Client: The target is the Fic-like C-terminal domain-containing protein (Fic: filamentation induced by cAMP) from bacteria.

Target sequence: MILEIIRDSLKKVTLVARSTVQDSDQVSDQDKTPTERLLSVLGNDTLSAAELMERLGLSHRPTFRKNYLNPALEQNLIERTIPDKPNSKNQKYRKRK

Starting minibinder: SFMIRMLMSRFDYIYNQLDDMKATLDDLIDELKKEGSGEAKKLAKEYKKMIKEIDDIQEEIDNIFAVLEALAQ

In silico complex, binder last:
């Protein structure tokens, strides 16, 4: 109940914010996609989200999770070390074979 | 600008607090699975529902963040 109200209120904030954003042509630099960058900084290590963010130069967890972590997990490129507790504070990530 | 980056920090903080709540809920669910009683299963189901509600909030924060990043350009 209360969490649904919060979610719905945030949707209104998103709509107002989007109405202020104008079209822009983005010329992204990059030869690498976010998942390629994540795999590059991960290497053969087993790292926490914070360690991955540091190597990627990211300061905000929403950006890291939406653009880097979740896509890599969905594509089965990396795996969790504690899969039965997806939200564990001790969670780390490593490349899948 | 400065104000947009301040909002990004505040939403990032909220996002991190929600992660901490989900971590606690995962630990509680794990303990309830070990008990295995009917009452434990019912409570574990309620905690899983709370995690899904928190996930929905975080998804909306993701959407807000994308807009704020565009405005910060």
């Amino acid at each position: 109940m209360i969490l649904e109200i919060i979610r719905d209120s945030l949707k209104k904030v998103t709509l107002v914010a989007r109405s202020t954003v104008q079209d822009s042509d983005q010329v992204s630099d990059q030869d690498k996609t976010p998942t390629e960058r994540l795999l590059s900084v991960l290497g053969n290590d087993t790292l926490s989200a914070a360690e991955l963010m540091e190597r990627l130069g990211l300061s905000h967890r929403p950006t890291f999770r939406k653009n880097y972590l979740n896509p890599a997990l969905e594509q089965n490129l990396i795996e969790r070390t504690i899969p039965d507790k997806p939200n564990s504070k001790n969670q780390k990530y490593r490349k899948r074979k | 600008s400065f104000m947009i980056r301040m909002l990004m920090s505040r939403f990032d903080y909220i996002y991190n607090q929600l992660d901490d709540m989900k971590a606690t809920l995962d630990d509680l669910i794990d303990e309830l699975k070990k008990e295995g009683s009917g009452e434990a299963k019912k409570l574990a189901k309620e905690y899983k529902k709370m995690i899904k509600e928190i996930d929905d909030i975080q998804e909306e924060i993701d959407n807000i963040f994308a807009v704020l990043e565009a405005l910060a350009q």

Consultant: Every structure and every effect on binding discussed here is predicted by computation, not measured.

Client: What does D12A/F65E do to the binder?

Consultant: It is predicted to be very harmful. In the starting design, our template, D12 on helix 1 lies against target H60 and hydrogen-bonds to the backbone of R61, while F65 on helix 2 covers target H60 and P62. The candidate has no reliable placement. Losing either the hydrogen bond or the aromatic ring could be responsible.

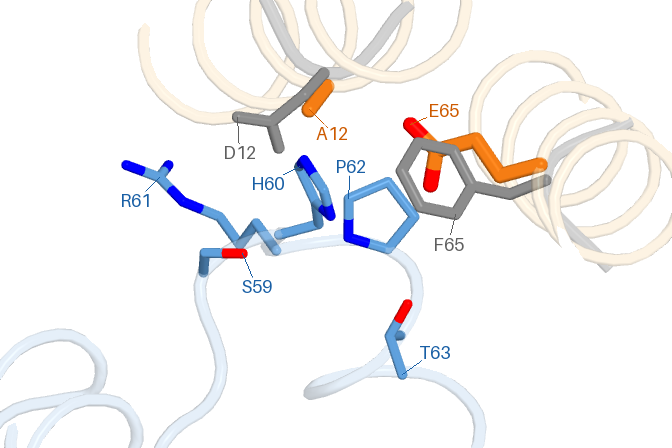
D12A/F65E near target H60, R61 and P62, with old side chains gray, new ones orange and target residues blue. In every panel, a dashed line is a polar contact in that particular model; the text goes by what most predictions agree on, which may be fewer bonds.

Client: And M8L?

Consultant: Predicted affinity decreases sharply. Binder M8, on helix 1, rests against target H60, and with leucine the model finds no dependable complex. Both are hydrophobic, so methionine's longer, flexible chain may be what fits the histidine.

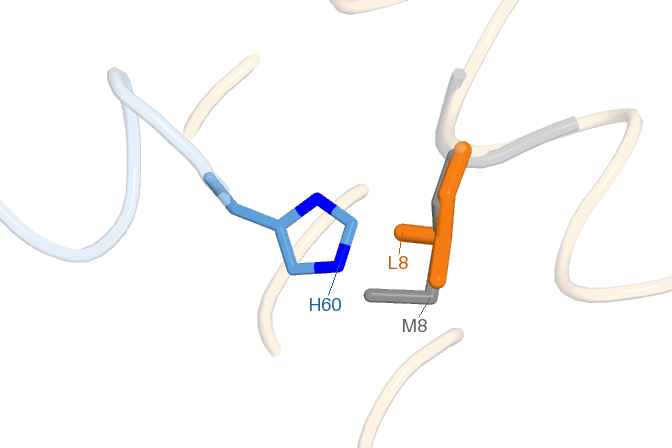
M8L beside target H60.

Client: How does F65L fare?

Consultant: It brings a large predicted loss, and the binding mode becomes uncertain. Leucine keeps this binder position nonpolar but lacks the flat ring that lies over target H60 and P62. Since the earlier glutamate also lacks it, I infer that the ring matters.

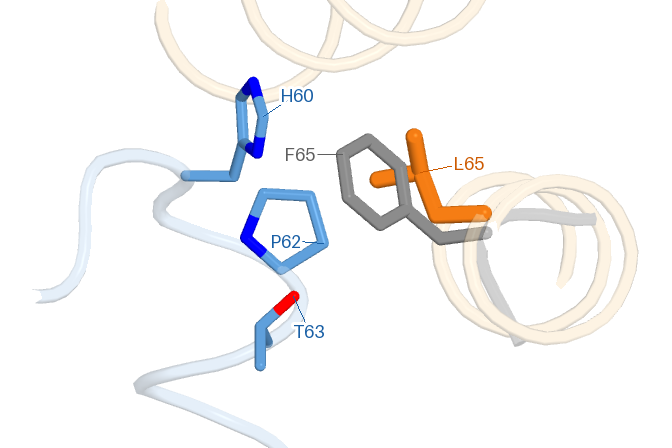
F65L with target H60, P62 and T63.

Client: What about D12F?

Consultant: That candidate is predicted to bind far more weakly, with no trustworthy docking position. Phenylalanine cannot make the aspartate's hydrogen bond to the target's R61 backbone, and it may crowd neighboring H60. This site appears to suit a small polar group.

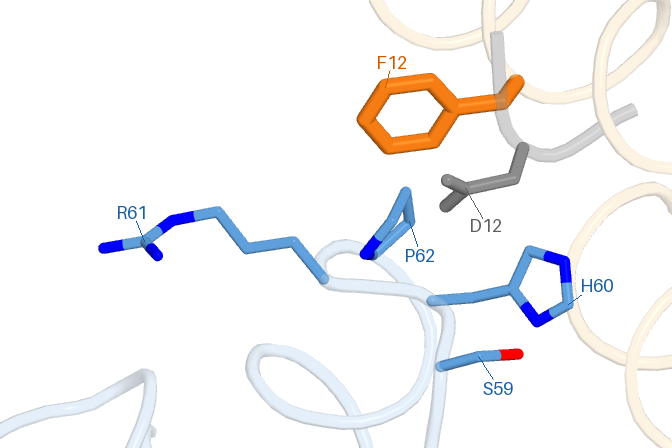
D12F with target S59, H60, R61 and P62.

Client: What happens with E69M/Q73S?

Consultant: Predicted affinity falls steeply. Binder E69, on helix 2, touches and hydrogen-bonds to target T63, whereas terminal Q73 only grazes target Q26. Neither replacement keeps a consistent contact, and binder N16 stops resting against target R61. The lost hydrogen bond is the likelier cause, though the mutations are not separated.

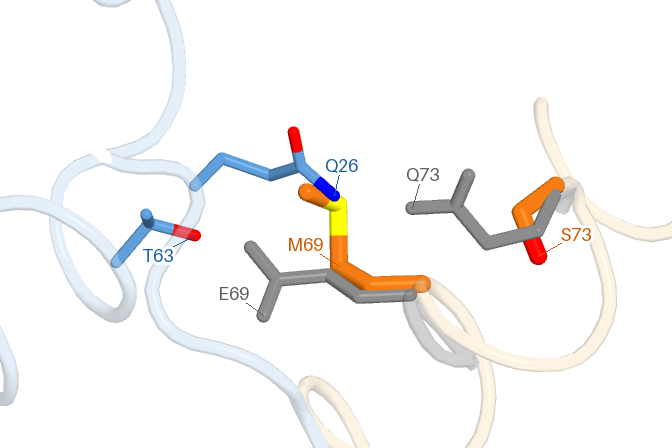
E69M/Q73S with target Q26 and T63.

Client: And E60K/L71F?

Consultant: The pair is predicted to be harmful. On helix 2, binder E60 lies against target L10 and K11 and hydrogen-bonds to T14, while binder L71 meets target V21. Both positions disengage, and binder E53 and D56 lose contacts with target L3 and R7. A new hydrogen bond from binder N63 to target K66 evidently doesn't compensate. Lysine may be repelled by target K11, but L71F could contribute too.

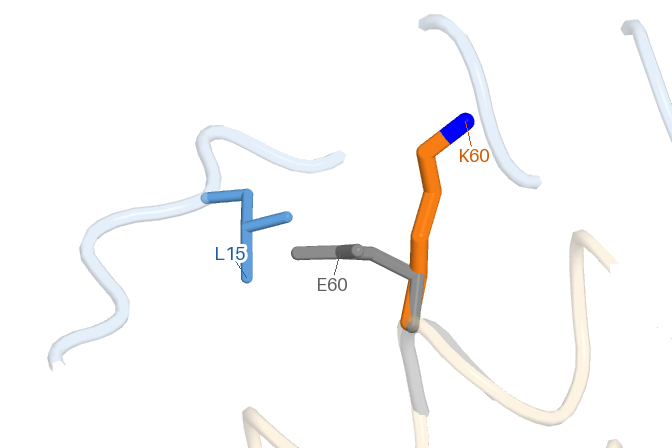
E60K near target L15.

Client: What does D26L do?

Consultant: It is predicted to weaken binding greatly. Binder D26, on helix 1, meets a target loop at K85 and N87, hydrogen-bonding to both the side chain and backbone of N87. Leucine can make neither bond, which probably explains why no convincing complex emerges.

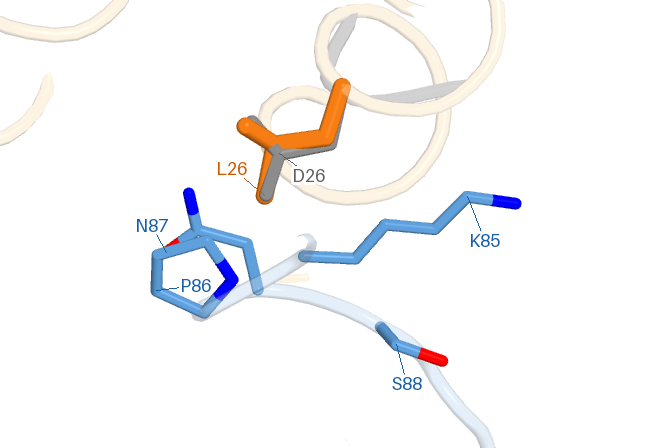
D26L beside target K85, P86, N87 and S88.

Client: How about I51Y/E60Y?

Consultant: The result is a large predicted loss, with no settled binding mode. Binder I51, on helix 2, only brushes target N87, whereas E60 has its hydrogen bond to target T14. Tyrosine at 60 removes a negative charge beside target K11 and adds bulk, although tyrosine at 51 might also disturb the binder's fold.

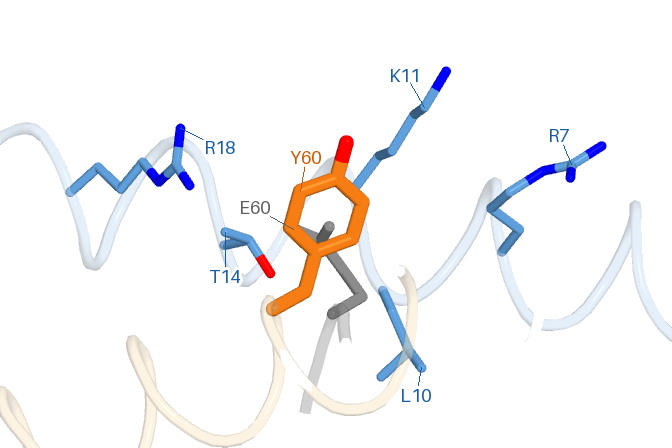
E60Y with target R7, L10, K11, T14 and R18.

Client: And E60R?

Consultant: Predicted affinity decreases. The binder shifts, and arginine keeps none of glutamate's contacts with target L10, K11 and T14. As with E60K/L71F, binder E53 and D56 lose contacts while N63 gains a hydrogen bond to target K66. This single mutation implicates position 60 directly, and suggests that a positive charge suits this basic target helix poorly.

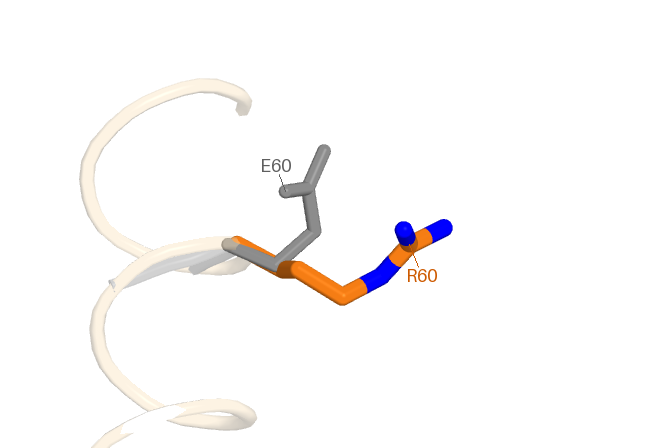
E60R, with no target residue close enough to be drawn.

Client: What comes of D19A/E53Q?

Consultant: It is predicted to be strongly harmful, and the complex cannot be placed with confidence. Binder D19, on helix 1, forms salt bridges with target R61 and R65, which alanine cannot do. Binder E53 touches target L3 near the like-charged E4, so glutamine might be expected to ease repulsion. I suspect D19A, but neither mutation is tested alone.

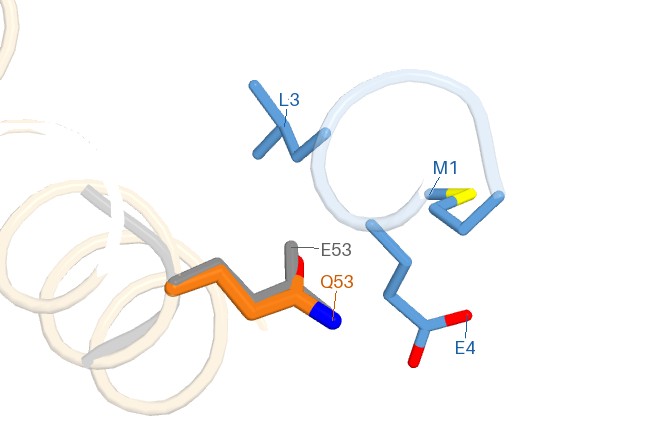
E53Q with target M1, L3 and E4.

Client: What about R5E/D12N?

Consultant: This candidate is predicted to bind more tightly, and it becomes the template. Binder N12 keeps the contact with target H60 and the hydrogen bond to the R61 backbone, consistent with a need for compact polarity rather than charge. Binder position 5, on helix 1, has no lasting target contact before or after, and binder D30 loses its salt bridge to target K85. The contacts don't explain the gain, and neither mutation can take sole credit.

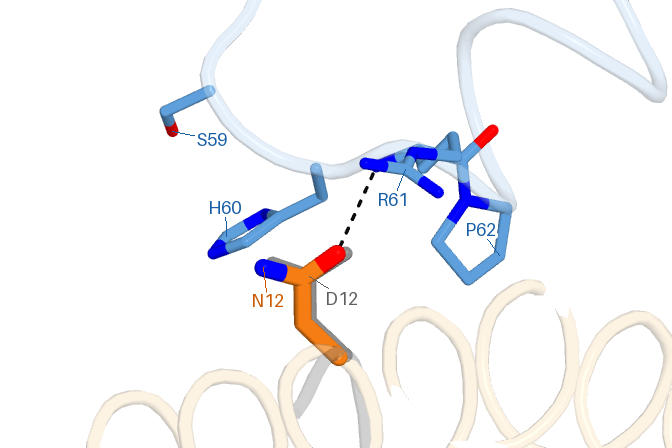
D12N with target S59, H60, R61 and P62.

Client: How does D20E compare with that template?

Consultant: It is predicted to be harmless, with no real gain, so it isn't kept. Binder D20, on helix 1, hardly reaches target K89, while the longer glutamate forms a salt bridge with it. An exposed ion pair may offer little over contact with water.

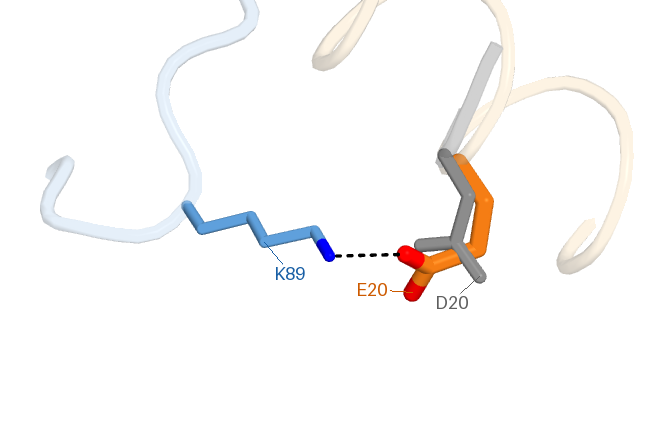
D20E beside target K89.

Client: And Y15R?

Consultant: Predicted affinity drops a long way, leaving the binder's placement in doubt. Y15, on helix 1, nestles against target R61, P62 and R65. An aromatic ring suits proline and the flat ends of arginines, whereas another arginine would probably be repelled.

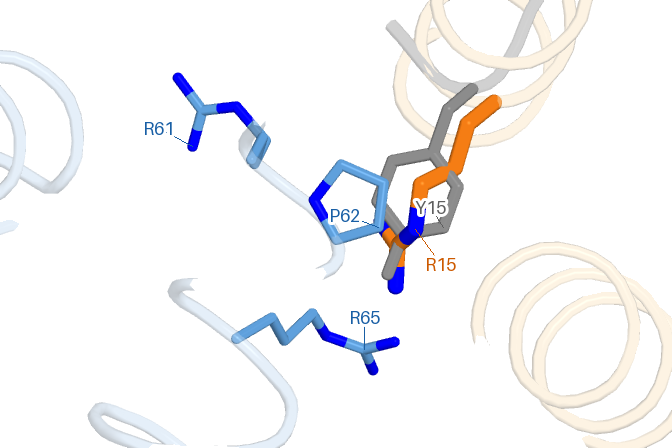
Y15R with target R61, P62 and R65.

Client: What does D26E do?

Consultant: It gives a predicted gain and joins R5E/D12N in the template. Binder E26 keeps both hydrogen bonds to target N87, adds one to the S88 backbone, and restores a contact with K85 that the previous template lacks. Unlike leucine, glutamate retains the carboxylate, and its extra carbon seems to carry that group farther along the loop.

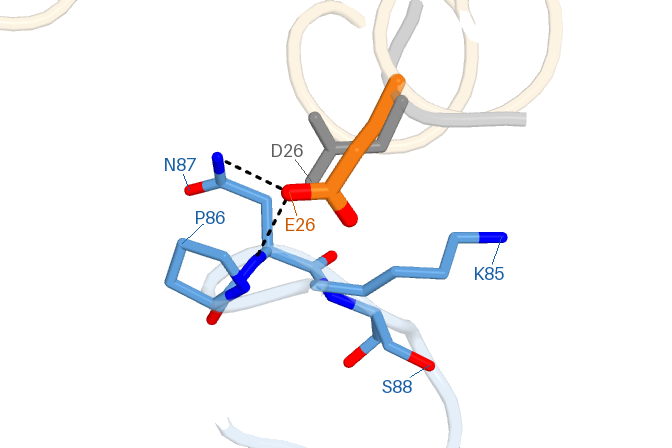
D26E beside target K85, P86, N87 and S88.

Client: What about A70K?

Consultant: Predicted affinity is essentially unchanged, and the template stays. Binder A70, late in helix 2, skims target V21. Lysine makes fuller contact, presumably through its hydrocarbon stem, but that appears to add little at this edge of the interface.

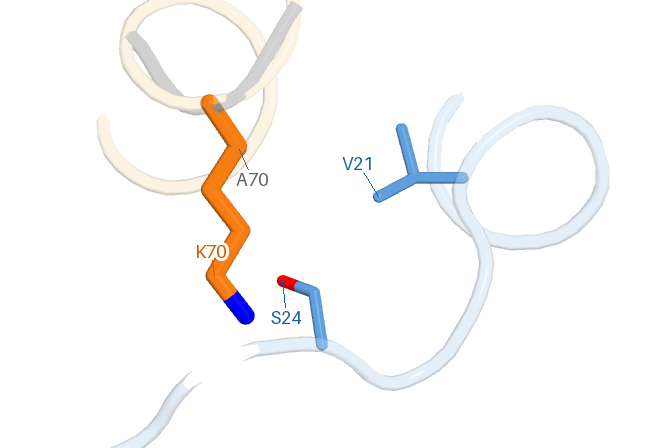
A70K near target V21 and S24.

Client: And L32A/A66D?

Consultant: The pair is predicted to be neutral and is not carried forward. Binder position 32, on helix 1, makes no consistent target contact with either residue. On helix 2, A66 only grazes target K66, while aspartate lies against it and forms a salt bridge. That bridge may be worth little, or losing the leucine may offset it.

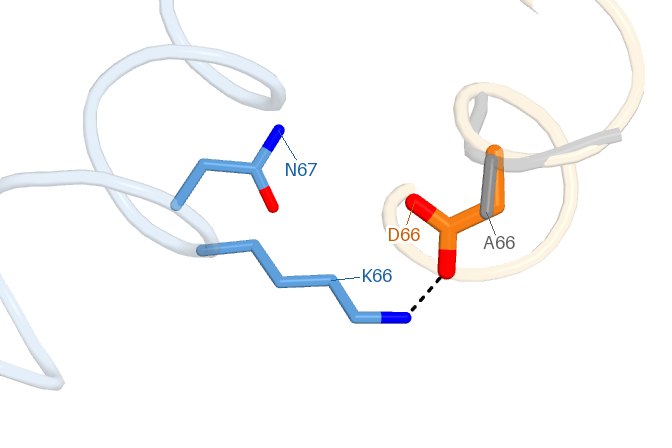
A66D with target K66 and N67.

Client: How does I64V fare?

Consultant: It is predicted to be harmless but no better, so isoleucine stays. Binder I64, on helix 2, sits against target L10 and T14, while the shorter valine keeps only a faint contact with T14. The contacts alone don't explain this tolerance.

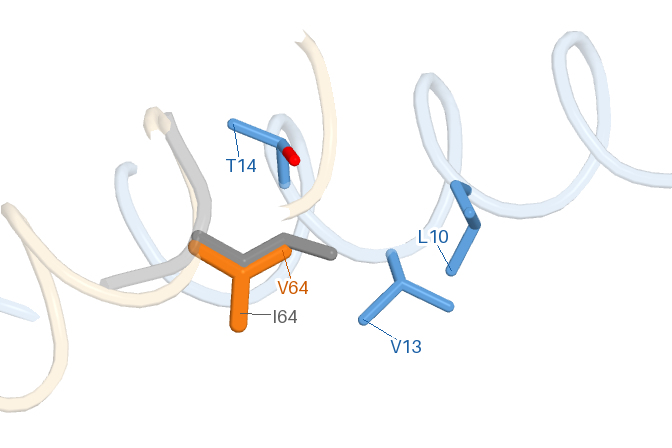
I64V with target L10, V13 and T14.

Client: What happens with A23G/I54V?

Consultant: The candidate is predicted to bind more weakly and is set aside. Binder A23, on helix 1, rests against target K89, whereas glycine just brushes N87. Position 54, on helix 2, scarcely meets target L3 either way. Glycine may cost both contact and helix stability, though valine could also loosen the binder's core.

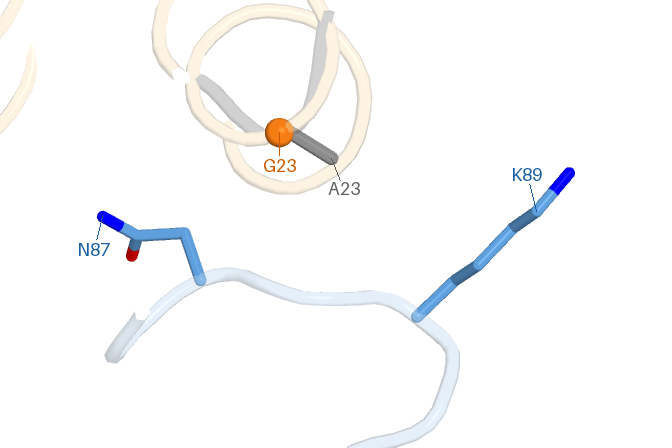
A23G near target N87 and K89.

Client: Which design is best overall?

Consultant: The one carrying R5E/D12N/D26E. It is predicted to bind far more tightly than the starting design, with a confidently modelled interface.

Final sequence: SFMIEMLMSRFNYIYNQLDDMKATLEDLIDELKKEGSGEAKKLAKEYKKMIKEIDDIQEEIDNIFAVLEALAQ

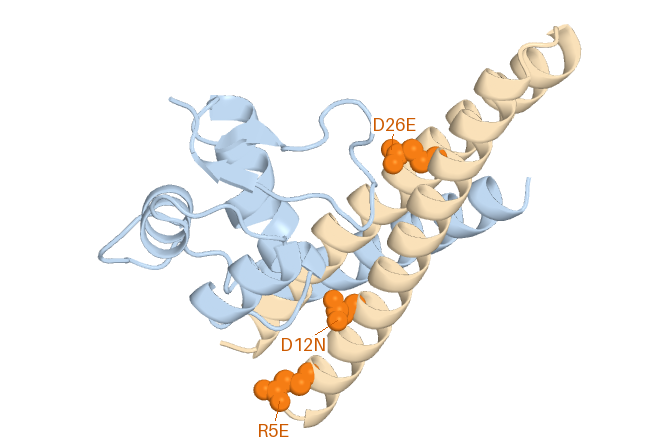
The final complex, with the target pale blue, the binder pale orange and side chains that differ from the start as orange spheres.

Client: So what does this target want from a binder?

Consultant: The predictions favor a close fit around target H60, R61, P62 and R65: methionine at binder position 8, aromatic rings at 15 and 65, and a compact hydrogen-bonding residue at 12, where the best design has asparagine.

They also favor acidic binder residues at 26, preferably glutamate, for the target's K85 to S88 loop, and at 60, beside target K11 and T14. Binder D19, pairing with target R61 and R65, and E69, bonding to target T63, look worth keeping, as does A23, though that evidence comes from paired mutations. Nonpolar binder residues I57, I64, V67 and L71 line the target helix from L3 to V21, with valine tolerated at 64.

The predictions argue against arginine at binder positions 15 or 60, a bulky ring at 12, and leucine at 8, 26 or 65. Extra contacts from positions 20, 66 and 70 bring no clear predicted benefit in these candidates, so the central shape and hydrogen bonds deserve priority.